The starting design was an antibody Fv, with heavy (HC) and light (LC) variable domains, modelled against a bacterial FCP1 homology domain-containing protein. All structures and effects on binding described here were predicted computationally, and none was measured at the bench.

Target: MIYLLDLNYTLVDKEKDAPRIRPMELQIELETYRQWLIDMLKGKYVILTTARMQKYEIFTLNRIYTKTNWLPNESFFSIFRHLPHIKKEWILKWRIFPKHGNNPEQFFAIESNPQTRAMYAKYGIKSAPAIDDFGNRISI

Starting design: VH: QVQLVQSGGGLVKPGGSLRLSCAASGFTLDNSLVSWIRQAPGKGLEWVSDIEGREGEEEYADFVKGRLTISRDNVKNSMYLHMNSLRVEDTAVYYCARLYDKEQVWGQGTLVTVSA VL: EIVMTQSPGTLSLSPGETATLSCRASQMIEPVFIAWYQQRRGQAPRLLIYGGSKRLTDTPDRFRGSGSGTDFILTISRLEPEDFAVYYCQYNGDDDSTFGQGTKLEIK

Folding the sequences together gives this model.
Amino acid sequence: MIYLLDLNYTLVDKEKDAPRIRPMELQIELETYRQWLIDMLKGKYVILTTARMQKYEIFTLNRIYTKTNWLPNESFFSIFRHLPHIKKEWILKWRIFPKHGNNPEQFFAIESNPQTRAMYAKYGIKSAPAIDDFGNRISI
Amino acid sequence: QVQLVQSGGGLVKPGGSLRLSCAASGFTLDNSLVSWIRQAPGKGLEWVSDIEGREGEEEYADFVKGRLTISRDNVKNSMYLHMNSLRVEDTAVYYCARLYDKEQVWGQGTLVTVSA
Amino acid sequence: EIVMTQSPGTLSLSPGETATLSCRASQMIEPVFIAWYQQRRGQAPRLLIYGGSKRLTDTPDRFRGSGSGTDFILTISRLEPEDFAVYYCQYNGDDDSTFGQGTKLEIK
């Protein structure tokens, strides 16, 4: 199983109404991560798939590693500006499928954005948020 | 009934400041990509800035960095373009535009004139 | 910075004809970065195509984007009177965006 892991509101432990911190590098320095989710994903194949722009990739990955001593097996950050689900669809079609094949049964997406989950469903990929509407943690 | 209504333009001297407003109705800015695009009289289009309201970052054209900033007010469902240290070459009609999925909405445009 | 150069500057055609509008990038870029805009006289711009070839809902299927490398094309088949306008290509990258200078499509 290959896990497609979302960054914002999934791996990053922040509330949807949290204020944005600028410059973006300062926000990345202050981010914290859901350690329970990382613990659950240890030993699994994880592809970080994010709408965060690629210029922040090195800062982001360094911060994840520094805080958690963990990294995903692969990461794909977004290279153009659009809505998150459009950017992630592009990553799926032009980065993930060419490398891993397009059989949907091999993927499971952990994704906070309902529009991105609908996009994954279009390709037959099952998905769920890390924390459901009732506050329950995902179990894989 | 999706709308973007712009306000806040006008005449200002070089070095001056203005705030352009873009008020949304029929949708929330937190689900949208909103862009500022300008057009000097008789000239082509120039991208100024955009912001994606959920996961994205705001970005600025190099020629405006340090002088223009974008902000939003979720209570008023409005976006603002804060313009400082204005120059004559900033004279343009400023448009705000919204993308959601495959739909688009444009504001009516706001003229900013920078003249000595 | 990526510079987008459009040609021709002006294209004069009649309704029913096919327009071919060219946009050249200053370096090789993937089609995903390319968007096309229409602007009719006295109106706000309108996005037609993003991601190289993807039409918005309100974009007629006679508008087609194509190209790769440095060369990108907007093709407008079966020109309608409302299609006579200025067209801009746009590079839409991760940290900047630039428009071409425009191609005016006018009635012959």

Numbering is sequential along each chain, and residues without an HC or LC prefix belong to the target. The acidic CDR-H2 loop lay across a largely basic surface, with HC E58 forming salt bridges to R20 and R22, HC E59 to K55 and HC D50 to R81. CDR-L3 also hydrogen-bonded to R81, while CDR-L1 rested against I79, F80 and W90. Each variant was built on and compared with the reference, the best design up to that point.

## Variant 1

HC L99R was combined with LC D96R. HC L99, in CDR-H3, had no stable target contact, whereas LC D96, in CDR-L3, hydrogen-bonded to R81 through its backbone. The variant was a poorer predicted binder than the starting design. Neither arginine engaged the target, and HC R54 lost hydrogen bonds to Y9 and S112. Added positive charge may suit this basic surface poorly, although neither mutation was tested alone.

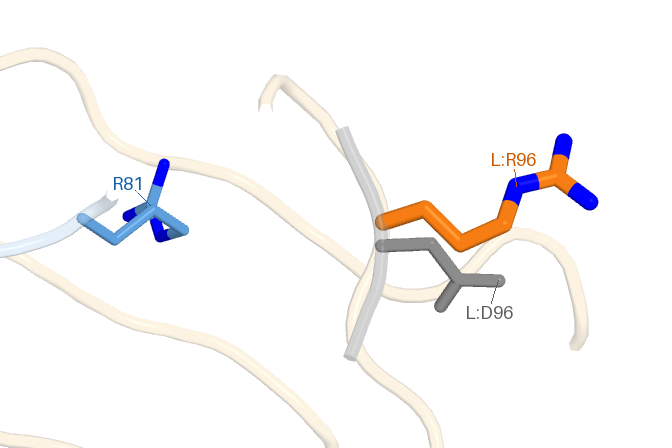
LC D96R beside R81, with the old side chain in gray, the new one in orange and the target in blue. Throughout, dashed lines are the polar contacts of just the one model drawn; a bond that most other predictions lack is treated as absent in the text.

## Variant 2

HC D101S altered a CDR-H3 residue with no lasting target contact, and LC G93D a CDR-L3 glycine whose backbone bonded to R81. Together they scored below the reference. The backbone bond survived and LC D95 gained a salt bridge to K55, but HC E58 no longer packed against R22. These contacts did not clearly explain the decline.

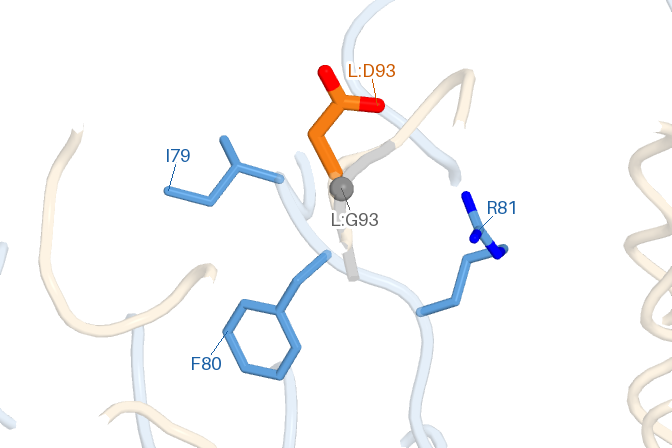
LC G93D with I79, F80 and R81.

## Variant 3

HC E57W was paired with HC D101T, at the same non-contacting CDR-H3 position. HC E57, in CDR-H2, had lain against M24, R52, M53 and Y56 and accepted a hydrogen bond from the M53 backbone. The result was a poorer predicted binder. The tryptophan contacted only R81, and the threonine made no stable contact. The bulky ring probably could not occupy the glutamate's site, though HC D101T may also have contributed.

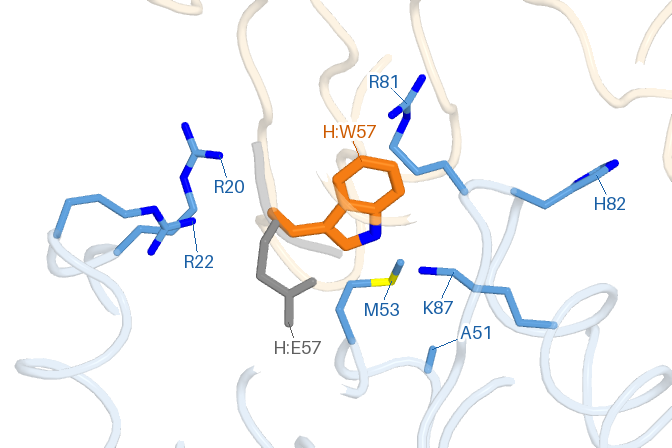
HC E57W with nearby target residues, including M53, R81 and H82.

## Variant 4

LC F33V replaced a CDR-L1 phenylalanine that rested on I79 and F80, and LC D96G replaced the aspartate whose backbone bonded to R81. This variant scored above the reference, and both mutations were carried forward. The smaller residues only grazed their former partners, while LC E30 now packed against I79. Removing bulk may have let the light chain settle differently, but the gain could not be assigned to either mutation.

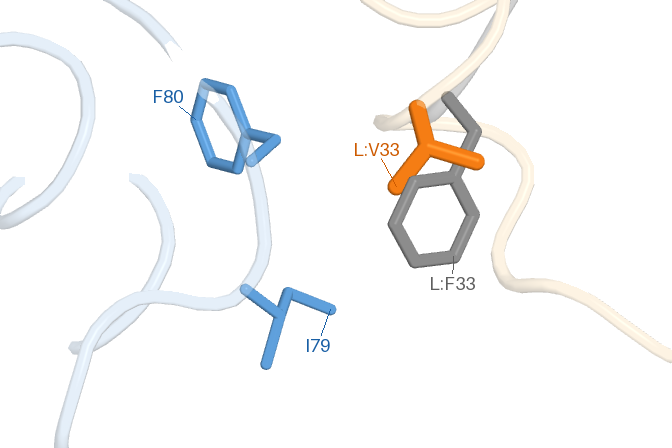
LC F33V next to I79 and F80.

## Variant 5

HC G53L added a side chain at a CDR-H2 position that, in the new reference, only brushed R20. Predicted binding was essentially unchanged, and the mutation was not retained. The leucine made equally marginal contact, suggesting room for a side chain but little for this one to grip.

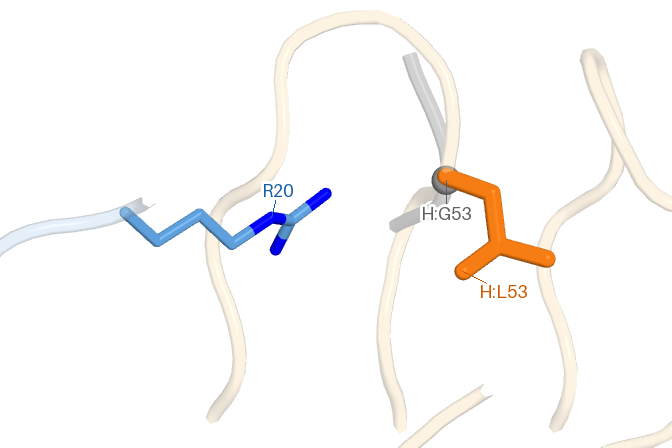
HC G53L near R20.

## Variant 6

HC E59D shortened, by one methylene, a CDR-H2 side chain that paired with K55 and packed against R81. The variant proved a poorer predicted binder. The aspartate formed salt bridges to both K55 and R81, yet HC E57 lost its hold on M53 and HC R54 its backbone bond to Y9. The shorter reach may have shifted the loop, at a cost that the added ion pair did not repay.

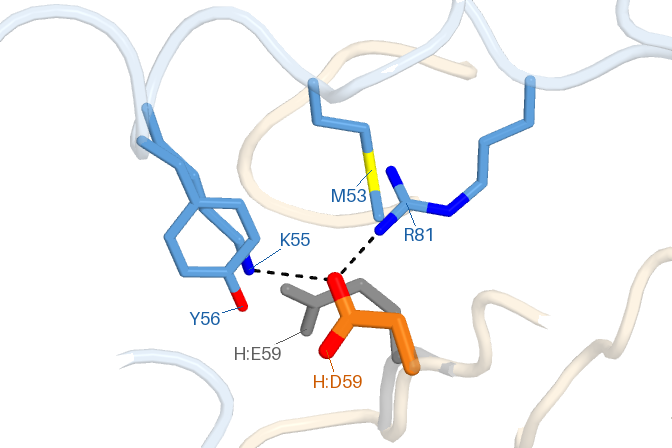
HC E59D among M53, K55, Y56 and R81.

## Variant 7

HC S32G changed a CDR-H1 residue in glancing contact with L83, and HC E59P removed the carboxylate paired with K55. The combination scored below the reference. The glycine remained marginal, and the proline still met R81 but could not form the salt bridge. CDR-H3 gained contacts with H82, L83 and Q115, while HC L33, HC E57 and HC E58 each lost packing. Lost charge and a constrained CDR-H2 backbone were plausible causes, though neither mutation was isolated.

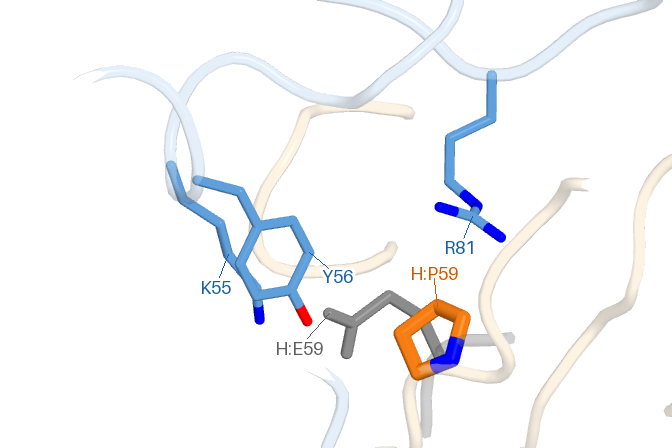
HC E59P with K55, Y56 and R81.

## Variant 8

HC G53E, at the glycine bordering R20, was combined with LC Y50S, at a framework tyrosine that lay against H82. The variant scored level with the reference and was set aside. The glutamate packed against L83 and P84, and HC E52 gained a salt bridge to K87, but the serine lost touch with the target. Gains and losses may have cancelled, or neither position mattered much.

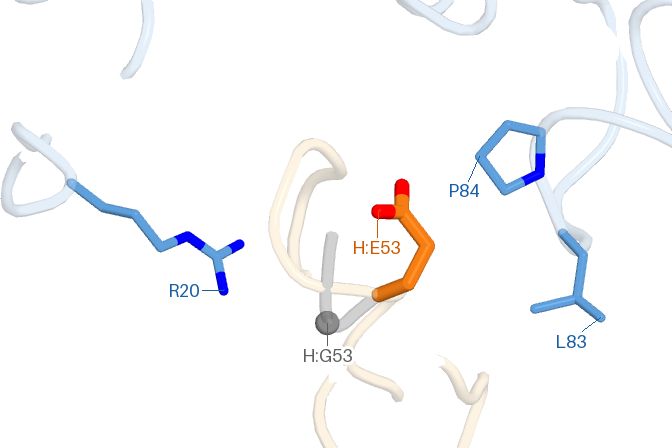
HC G53E with R20, L83 and P84.

## Variant 9

HC E57R reversed the charge of the residue seated against M24, R52 and M53. It was accompanied by LC E30Q, which neutralized a CDR-L1 glutamate that touched I79 and paired with R95. This was a far poorer predicted binder. The arginine left the M53 site and lay close to the like charges of R20 and K87, while the glutamine kept I79 but lost the salt bridge. Both mutations probably worsened the charge match with the target.

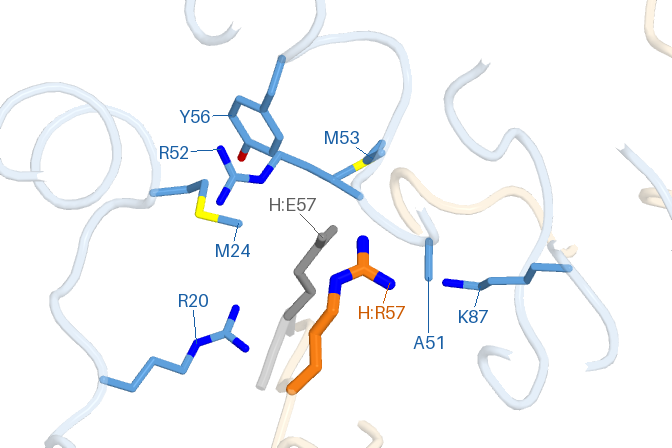
HC E57R and its surroundings, including R20, R52, M53 and K87.

## Variant 10

HC G56L replaced a CDR-H2 glycine that reached R20 and R22 through backbone hydrogen bonds. This single mutation yielded a better predicted binder, which became the reference. The leucine kept the bond to R22 and packed against R20, which also gained a hydrogen bond to the backbone of framework residue HC I70. Arginine has an aliphatic stem beneath its charged tip, and covering it with a nonpolar side chain likely accounted for the gain.

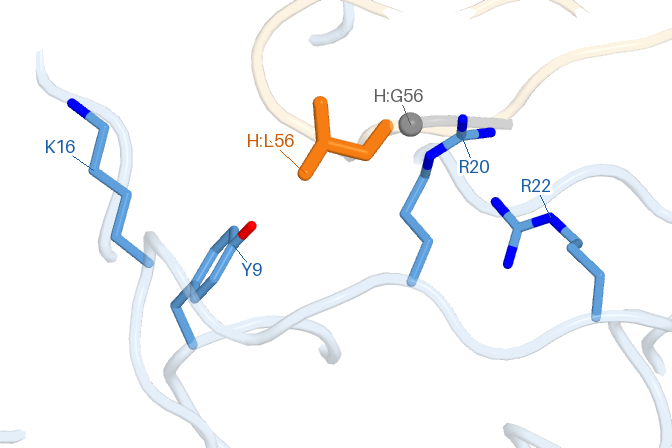
HC G56L with Y9, K16, R20 and R22.

## Variant 11

HC D50S altered the CDR-H2 aspartate that packed against R81 and formed a salt bridge with it. The variant scored far below the reference. The serine made no stable target contact, and packing against Y56 and R22 was lost elsewhere in the loop, despite a new salt bridge from HC E57 to K87. Because the mutation was made alone, it pointed to the pairing with R81 as an anchor of the modelled interface.

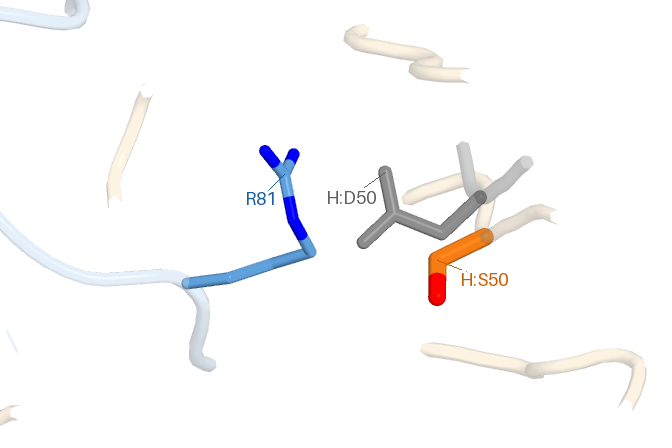
HC D50S opposite R81.

## Variant 12

LC Y50T exchanged the framework tyrosine resting on H82 for a small polar residue. The variant was neither a better nor a poorer predicted binder, and the tyrosine was kept. The threonine did not reach the target; HC Y100 gained packing against L83, and HC E57 lost contact with M53 and Y56. Together with variant 8, this suggested that the tyrosine was dispensable.

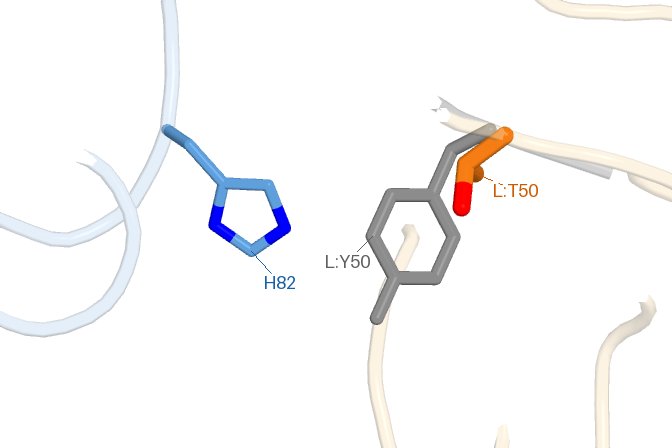
LC Y50T near H82.

## Variant 13

HC G53L returned, now with HC R54Y. The glycine had no stable contact in this reference, while the CDR-H2 arginine hydrogen-bonded to Y9 and S112, packed against N113 and sat near the like charge of K16. The pair scored above the reference and was adopted. The tyrosine preserved the bonds to Y9 and S112, added one to the N113 backbone and packed against Y9, K16, P84 and N113. The leucine made no lasting contact and had been neutral in variant 5, so the tyrosine was the likelier source of the gain, replacing repulsion with aromatic packing.

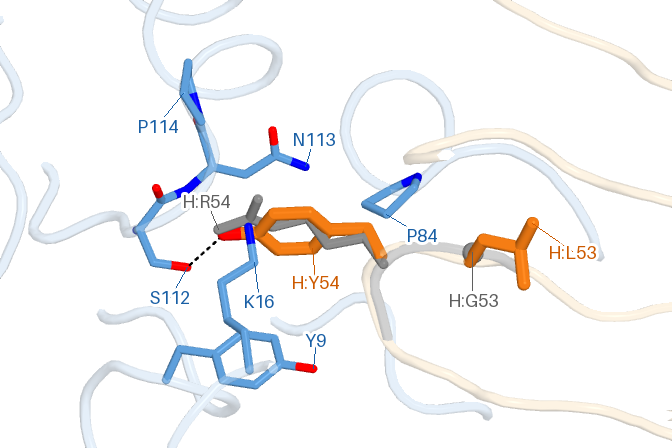
HC R54Y and HC G53L with Y9, K16, P84, S112, N113 and P114.

## Variant 14

HC E52D shortened a CDR-H2 glutamate that rested on P84. The variant scored on a par with the reference and was not adopted. The aspartate kept that contact and added a salt bridge to K87. As in variant 6, an extra ion pair did not translate into better predicted binding.

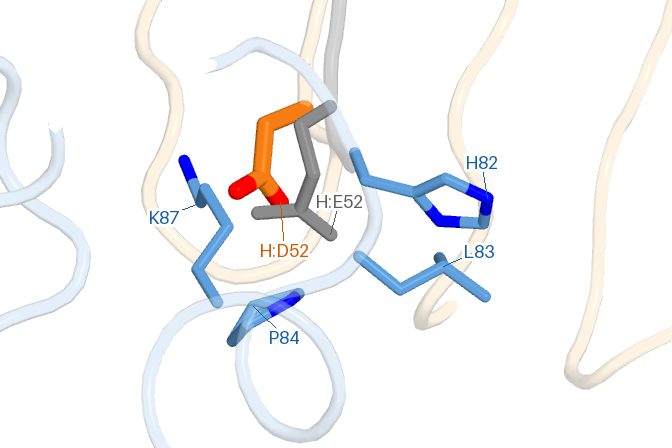
HC E52D with H82, L83, P84 and K87.

## Final design and preferences of the target

The best design was variant 13, carrying HC G53L, HC R54Y, HC G56L, LC F33V and LC D96G. It was a far better predicted binder than the starting design, and its interface was modelled with confidence.

Final design: VH: QVQLVQSGGGLVKPGGSLRLSCAASGFTLDNSLVSWIRQAPGKGLEWVSDIELYELEEEYADFVKGRLTISRDNVKNSMYLHMNSLRVEDTAVYYCARLYDKEQVWGQGTLVTVSA VL: EIVMTQSPGTLSLSPGETATLSCRASQMIEPVVIAWYQQRRGQAPRLLIYGGSKRLTDTPDRFRGSGSGTDFILTISRLEPEDFAVYYCQYNGDDGSTFGQGTKLEIK

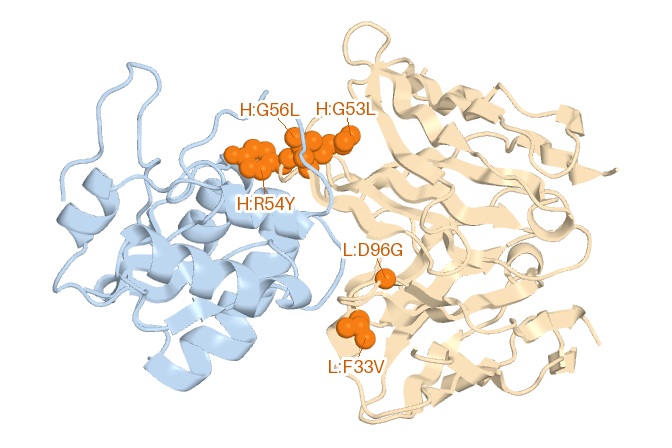
The final complex, with the target in pale blue, the binder in pale orange and side chains that differ from the start as orange spheres.

The predictions favored an acidic CDR-H2 matched to the basic surface: above all HC D50 against R81, along with the longer glutamate at HC 59 for K55 and, on evidence from double mutants, glutamate at HC 57 beside M53. HC E58, never mutated, paired with R20 and R22. Within that loop, they favored a nonpolar leucine at HC 56 over R20 and an uncharged aromatic with a hydroxyl at HC 54, among Y9, K16, S112 and N113.

On the light chain, small residues at LC 33 and LC 96 were favored as a pair, with LC E30, LC V32, LC N92 and LC D94 holding the loop from I79 to R81. HC 53 and LC 50 tolerated the substitutions tried, and HC 52 accepted either acid. The predictions argued against removing the carboxylate at HC 50 or shortening the one at HC 59 and, less directly, against introducing arginines, tryptophan at HC 57 or proline at HC 59.